Client: The target is regulatory protein RecX from Catenovulum sediminis: MNFFNPKQLPDITDKIHARQYVLNLLSRKEYARSQLEKKLTARACPHEIIKSVLDEFNENNWQSDQRFAEVTLKSKSAAGYGPKYIQQLFYQHQVDCDVNQLADSLEIDWVEIVVQLIQKKYTDPLTKDFKEKQKRMRFLYSRGFSGEYISAALAQIEDMD

The starting minibinder is: MTEEAKERRAKLIEAIAKGMSREQLEKAIEAFQKAFLEVQAEYFRELAKREEELGELADEDSPEAIAMKNYYVGLMELAMQVVSVAKKVLQ

Here is the predicted structure of the unmutated complex.
């Protein structure tokens, strides 16, 4: 039984309801400002109200692009995504944050993440087949890892043998 | 909570705030700004615990889930109202 059908959401055209909507969203997870802007715009919320509400939430530290960046970096890196991928996510959400600086402060070890990703994904982590090596390189690049990190991770796996 | 009840609560908060010094108001604003985040963090933890315990069976529309949301979101909304009213009294 579903008392709330997401397809029947009314427009939000006043500040009181916009504040409630943003509060409800933030109660579930951190959001970038631009994400909240898009959600309010999709509900026909006037730009002046969007600005007023999101400025209020930011001034009171209830919404923070920095916290969104930290949560996103932690979750995406743990899921096997590299710094280039995550930096692109920050660009998409208009978050002005340097992934490498943030990762350093959070002590994220990119080489270890690649090691774990390779070992989880492949039964033979150190394939000798040239075509398979190229396929794996393309995959790891698509995950946002540089060749430097990939090479270091493979060297680390070799030392484990 | 009805809009009428929220308005009555706002008037009570305003009356209390008007009896406070500027320094007391500033400290209260800071405390409730932080309280919003503390309640949010507790709610995040309870949601994660529910997902761990129920997995795919977690139903956000169950009476239990709705009651939990109302409790935590209600506290966050109260913190917002205190900050908003206190800042108006300061100006």
């Amino acid at each position: 039984m579903n008392f709330f059908n997401p397809k029947q959401l009314p427009d939000i055209t006043d500040k009181i309801h916009a504040r409630q909507y943003v509060l409800n969203l933030l109660s579930r997870k951190e959001y970038a400002r631009s994400q909240l802007e898009k959600k309010l715009t999709a509900r026909a919320c006037p730009h002046e109200i969007i600005k007023s509400v999101l400025d209020e939430f930011n001034e009171n530290n209830w919404q923070s692009d920095q916290r969104f960046a930290e949560v996103t970096l932690k979750s995406k890196s743990a899921a096997g995504y590299g710094p280039k991928y995550i930096q692109q996510l920050f660009y998409q959400h208009q978050v002005d944050c340097d992934v490498n600086q943030l990762a350093d402060s959070l002590e994220i070890d990119w080489v270890e993440i690649v090691v774990q990703l390779i070992q989880k994904k492949y039964t033979d982590p150190l394939t000798k087949d040239f075509k398979e090596k190229q396929k794996r390189m393309r995959f790891l690049y698509s995950r946002g890892f540089s060749g430097e990190y990939i090479s270091a991770a493979l060297a680390q796996i070799e030392d484990m043998d | 909570m009805t809009e009428e009840a929220k308005e009555r609560r706002a008037k009570l908060i305003e009356a209390i705030a008007k009896g406070m010094s500027r320094e007391q108001l500033e400290k209260a604003i800071e405390a409730f700004q932080k309280a919003f985040l503390e309640v949010q963090a507790e709610y995040f933890r309870e949601l994660a615990k529910r997902e761990e315990e129920l997995g795919e069976l977690a139903d956000e529309d169950s009476p239990e889930a709705i009651a939990m949301k109302n409790y935590y979101v209600g506290l966050m909304e109260l913190a917002m109202q205190v900050v908003s009213v206190a800042k108006k009294v300061l100006q």

Consultant: All structures and binding effects here are computational predictions, with no experimental measurements behind them.

Client: Is the mutant with p.Met76Trp, p.Met80Tyr and p.Lys87Val a stronger binder, a weaker one, or unchanged?

Consultant: Much weaker, by prediction, with no reliable pose. In the starting binder's third helix, Met76 touches target Leu23 and Ser27, Met80 touches Arg19, Leu23, Phe57 and Trp62, and Lys87 hydrogen-bonds to Asn60. Rigid rings may fit poorly where flexible methionines sit, and valine cannot make that bond, but the effects are inseparable.

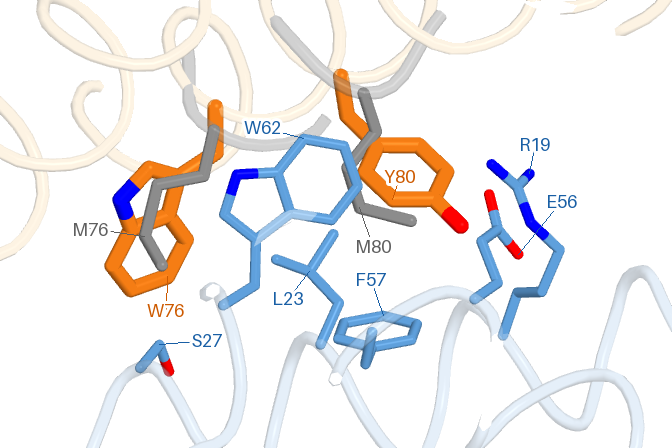
Binder p.Met80Tyr and p.Met76Trp on the earlier pose, with old side chains gray, new ones orange, and target residues including Leu23, Phe57 and Trp62 blue. Only one of the repeated predictions is pictured each time, with dashes for its possible hydrogen bonds; the description keeps to bonds found in a majority of the models.

Client: Evaluate the effect of p.Val83Pro on affinity.

Consultant: Predicted affinity falls sharply, and placement becomes uncertain. Binder Val83 rests against target Trp62. Proline lacks the backbone hydrogen a helix needs, so it probably distorts the third helix.

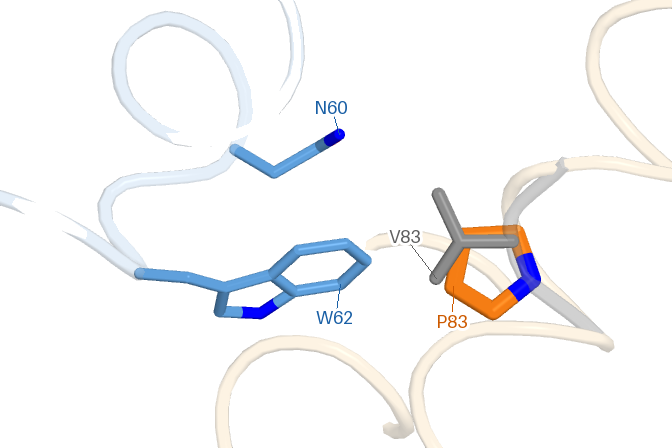
Binder p.Val83Pro on the earlier pose, beside target Asn60 and Trp62.

Client: True or false: p.Leu37Gly, p.Phe44Tyr and p.Asp61Leu together would boost affinity.

Consultant: False; predicted affinity stays about level. In the binder's second helix, Gly37 gives up leucine's contact with target Trp62. Phe44 lies against target Ser27, Arg28 and Lys29, whereas Tyr44 touches Lys29 and Glu30 and hydrogen-bonds to the Leu26 backbone. Binder loop position 61 has no lasting contact either way. Gains and losses may cancel, and the starting design remains the current lead.

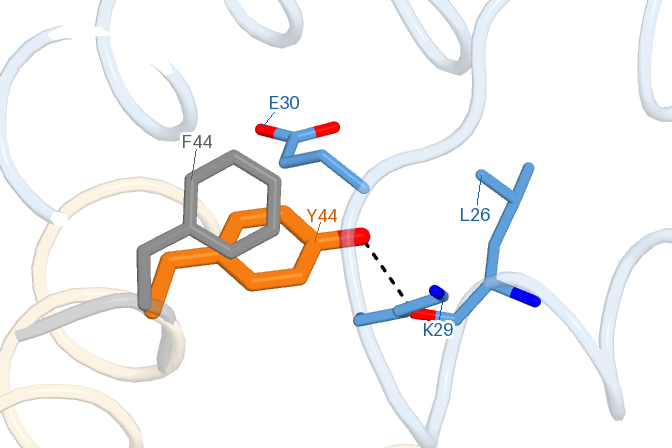
Binder p.Phe44Tyr in the new pose, beside target Leu26, Lys29 and Glu30.

Client: Can p.Phe44Asp with p.Leu47Ile and p.Ala79Asn be regarded as beneficial?

Consultant: No, they are predicted to be very detrimental, leaving no dependable pose. Aspartate removes the ring covering target Ser27 through Lys29. Binder Leu47 only grazes Ser27 and Arg28, as Ala79 does Trp62. All three replacements favor helices less, which may contribute.

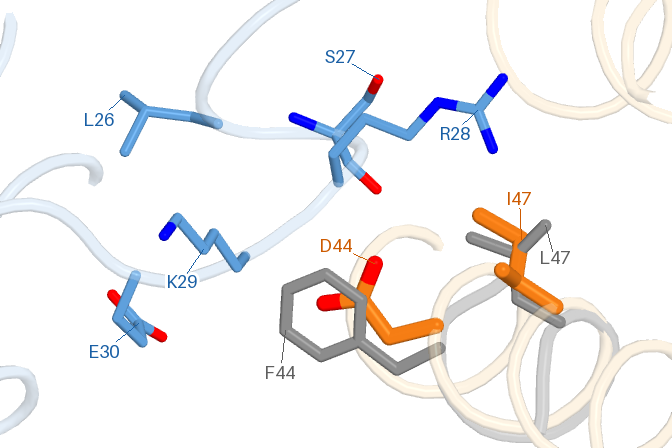
Binder p.Phe44Asp and p.Leu47Ile on the earlier pose, near target Ser27, Arg28 and Lys29.

Client: Tell me what p.Phe44Ile alone does to affinity.

Consultant: It lowers predicted affinity greatly, and no clear pose emerges. Isoleucine is hydrophobic but shorter, and this binder may depend on the ring's reach across target Ser27, Arg28 and Lys29.

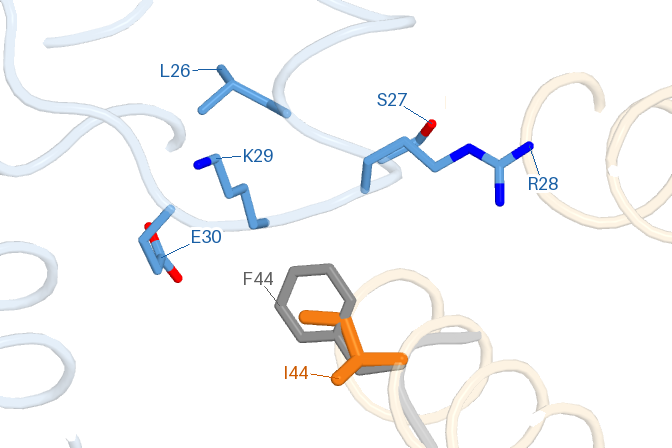
Binder p.Phe44Ile on the earlier pose, near target Ser27, Arg28 and Lys29.

Client: Where does p.Lys87Phe belong: stronger, weaker or no change?

Consultant: Far weaker in the prediction, without a trustworthy pose. Phenylalanine cannot supply binder Lys87's hydrogen bond to target Asn60, and probably suits this polar spot poorly.

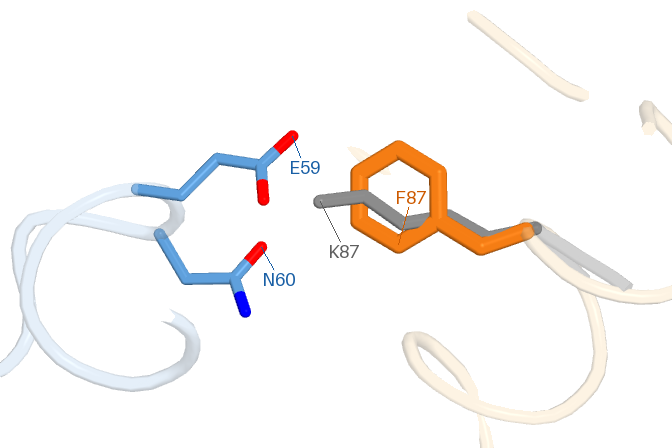
Binder p.Lys87Phe on the earlier pose, beside target Glu59 and Asn60.

Client: How does p.Lys87Leu affect affinity?

Consultant: Computed affinity drops steeply, with the pose unresolved. Leucine is smaller than phenylalanine and comfortable in helices, so losing the polar tip that meets target Asn60 seems a likelier cause than bulk.

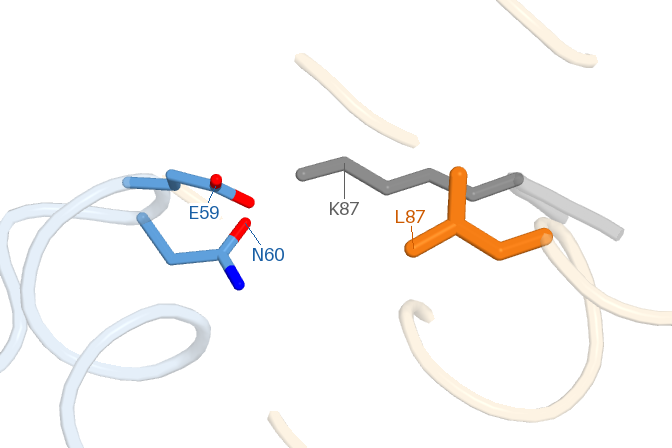
Binder p.Lys87Leu beside target Glu59 and Asn60.

Client: True or false: p.Leu37Asp would raise affinity.

Consultant: False; predicted affinity goes far down, with no settled pose. Binder Leu37 leans on target Trp62. Since the mutant containing Gly37 holds level, a charge beside that ring may matter more than the lost packing.

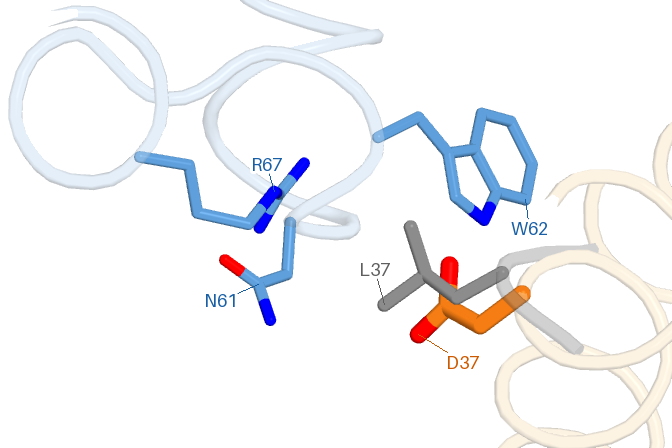
Binder p.Leu37Asp on the earlier pose, near target Asn61, Trp62 and Arg67.

Client: Is p.Leu54Phe beneficial for engaging the target?

Consultant: No, it is modelled as highly detrimental, with no reliable placement. Leu54, in the binder's second helix, has no persistent target contact, so the contacts do not explain this.

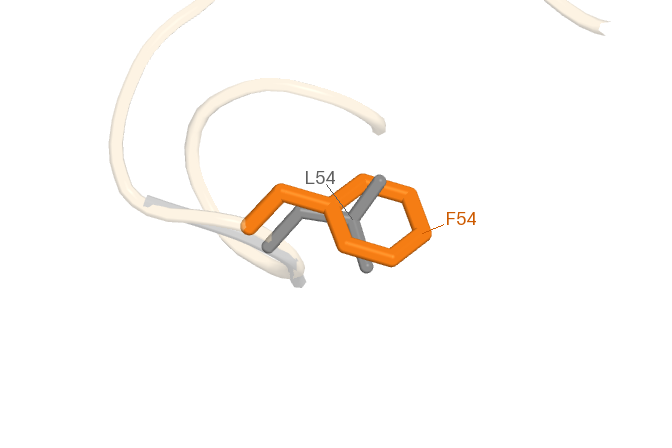
Binder p.Leu54Phe on the earlier pose, with no target residue close enough to draw.

Client: What does p.Met80Ser do to affinity?

Consultant: It lowers predicted affinity severely and leaves the pose doubtful. Binder Met80 reaches among target Arg19, Leu23, Phe57 and Trp62. Small, polar serine probably leaves that largely hydrophobic patch unfilled.

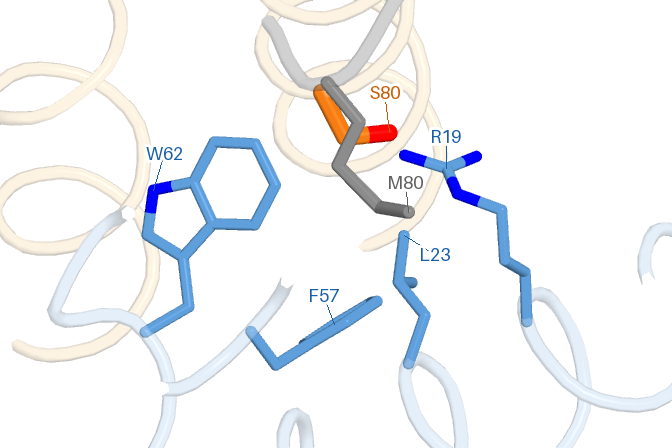
Binder p.Met80Ser near target Arg19, Leu23, Phe57 and Trp62.

Client: Sort the combination of p.Phe36Met, p.Gln40Phe and p.Met76Glu: stronger, weaker or unchanged?

Consultant: A much weaker predicted binder, with no convincing pose. It removes binder Phe36's ring from target Leu23 and Trp62, drops Gln40's hydrogen bond to the Leu26 backbone, and puts a charge near Leu23. Any of these could be responsible.

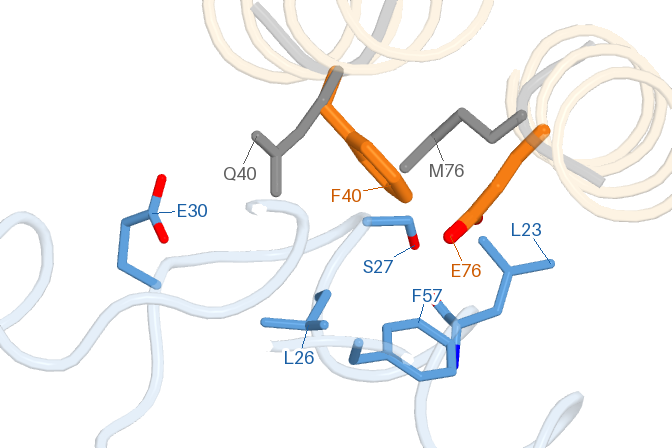
Binder p.Gln40Phe and p.Met76Glu on the earlier pose, near target Leu23, Leu26 and Ser27.

Client: Evaluate p.Thr2Ser together with p.Gln40Lys and p.Val83Thr.

Consultant: Predicted affinity increases greatly, and this mutant becomes the current lead. Binder Lys40 keeps glutamine's hydrogen bond to the target Leu26 backbone, adds one to the Lys29 backbone, and forms a salt bridge with Glu30. Binder Thr83 touches Trp62 as valine does, while position 2 stays out of steady contact. Elsewhere, binder Ser84 gains a hydrogen bond to target Glu56, though Leu37 leaves Trp62 and Met80 leaves Arg19. Lysine's amine suits backbone carbonyls and a nearby acid, making it a plausible cause, but no mutant isolates it.

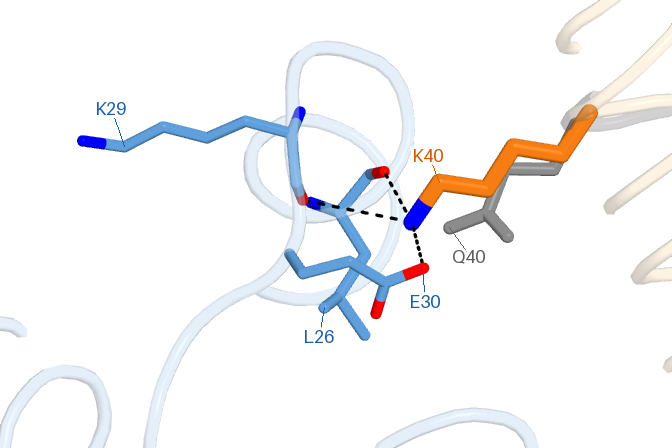
Binder p.Gln40Lys beside target Leu26, Lys29 and Glu30.

Client: True or false: adding p.Glu3Lys, p.Lys40Glu and p.Val73Phe would boost affinity.

Consultant: False; predicted affinity falls far below the current lead's, and the binder sits elsewhere. Binder Glu40 meets target Lys84 and Tyr141 instead of the region around Glu30. Binder position 73 trades target Leu23 for Arg138, Tyr141 and Ser142, and position 3 loses a faint touch on Ile16. Repulsion from Glu30 may contribute, although the other mutations could too.

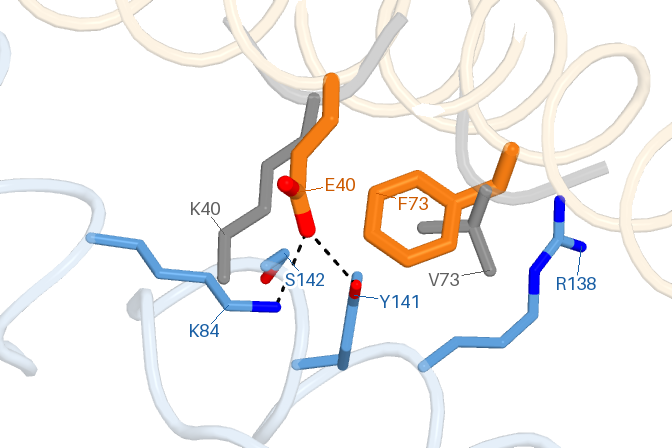
Binder p.Lys40Glu and p.Val73Phe in the new pose, near target Lys84, Arg138, Tyr141 and Ser142.

Client: Can p.Ser84Ile be considered beneficial?

Consultant: No, it is predicted to be about inconsequential and is not kept. Binder Ser84 hydrogen-bonds to target Arg19 and Glu56; isoleucine instead lies against both and Trp62, while binder Met80 loses Leu23. Packing apparently compensates for the lost bonds.

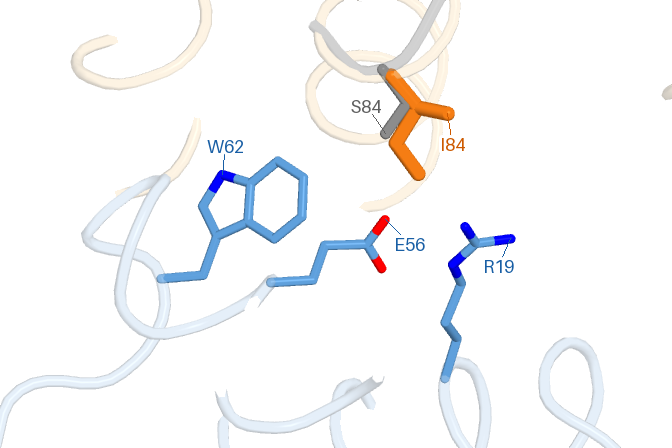
Binder p.Ser84Ile beside target Arg19, Glu56 and Trp62.

Client: Tell me what p.Phe44Ile does to affinity in the current lead.

Consultant: It raises predicted affinity, and this mutant becomes the current lead. Binder Ile44 touches only target Arg28, where phenylalanine also covers Ser27 and Lys29, so contacts alone do not explain the gain. The same mutation is very damaging in the starting design; perhaps Lys40 now secures this target loop and makes the ring dispensable.

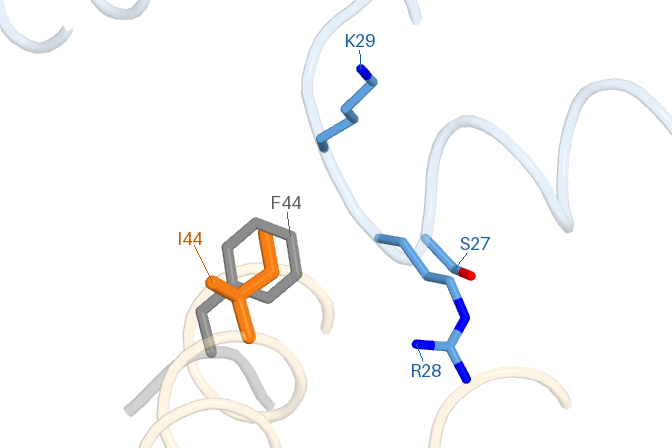
Binder p.Phe44Ile beside target Ser27, Arg28 and Lys29.

Client: Stronger, weaker or unchanged with p.Leu37Phe, p.Glu60Leu and p.Met76Arg?

Consultant: Far weaker, as computed, with no credible pose. The mutant enlarges binder Leu37, now against target Arg67, removes loop residue Glu60's salt bridge to target Arg28, and brings a charge toward Leu23. Every mutant replacing Met76 fares badly, but none changes it alone.

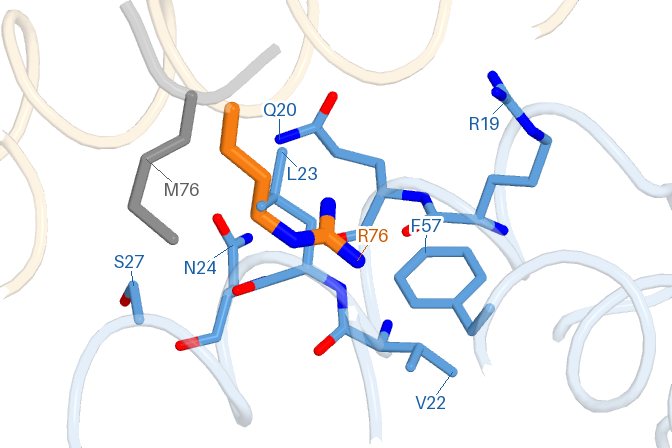
Binder p.Met76Arg on the earlier pose, near target Arg19, Leu23 and Ser27.

Client: Evaluate the effect of p.Glu3Asp, p.Phe36Tyr and p.Glu60Arg.

Consultant: There is no discernible effect on predicted affinity, so the current lead stands. Binder Tyr36 retains the ring's contacts with target Leu23 and Trp62 and adds a hydrogen bond to the Trp62 backbone. Binder Arg60 replaces the salt bridge with a like-charge contact against target Arg28. Binder position 3 no longer brushes target Ile16, and Leu37 loses Arg67. The new bond may offset these losses.

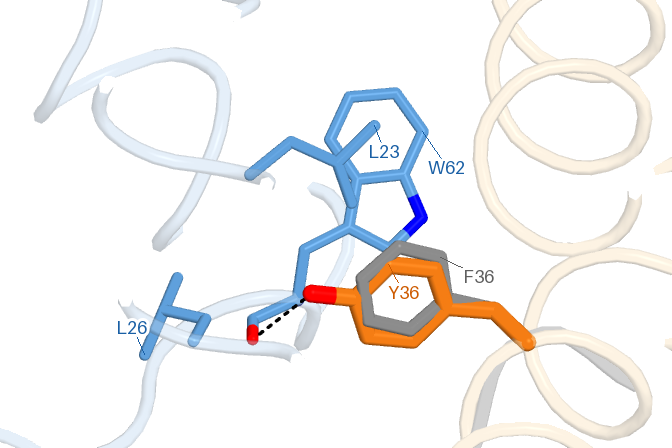
Binder p.Phe36Tyr beside target Leu23, Leu26 and Trp62.

Client: Which design is best overall?

Consultant: The one carrying p.Thr2Ser, p.Gln40Lys, p.Phe44Ile and p.Val83Thr, predicted to bind far better than the start, with a confidently modelled interface: MSEEAKERRAKLIEAIAKGMSREQLEKAIEAFQKAFLEVKAEYIRELAKREEELGELADEDSPEAIAMKNYYVGLMELAMQVTSVAKKVLQ

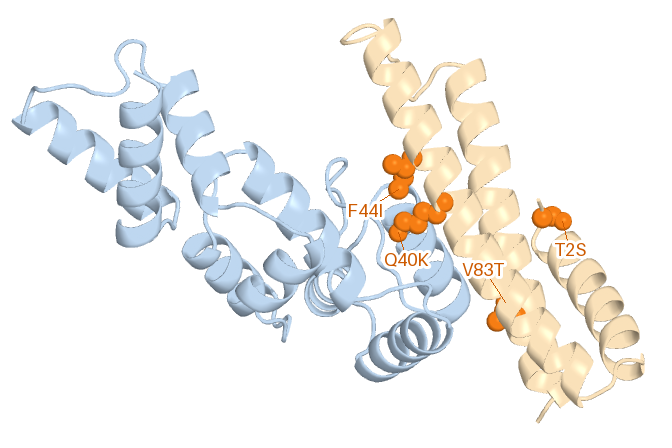
The final complex, with the target pale blue, the binder pale orange, and side chains differing from the start as orange spheres.

Client: What does this target want from a binder?

Consultant: The predictions favor hydrophobic cover over target Leu23, Phe57 and Trp62, supplied by binder Met80, Met76, Val73 and an aromatic ring at 36, with Thr83 against Trp62. Around that patch, they favor binder Lys40 reaching target Glu30 and the nearby backbone, and binder Gln33 and Lys87 hydrogen-bonding to target Asn60. At binder position 44, they favor isoleucine in the improved design but phenylalanine in the starting one. Position 84 accepts serine or isoleucine, and the salt bridge from binder Glu60 appears negotiable.

They disfavor proline at binder position 83, serine at 80, aspartate at 37, phenylalanine at 54 and hydrophobic residues at 87. Charges at 76 and an acid at 40 also look risky, though that evidence comes only from combined mutations.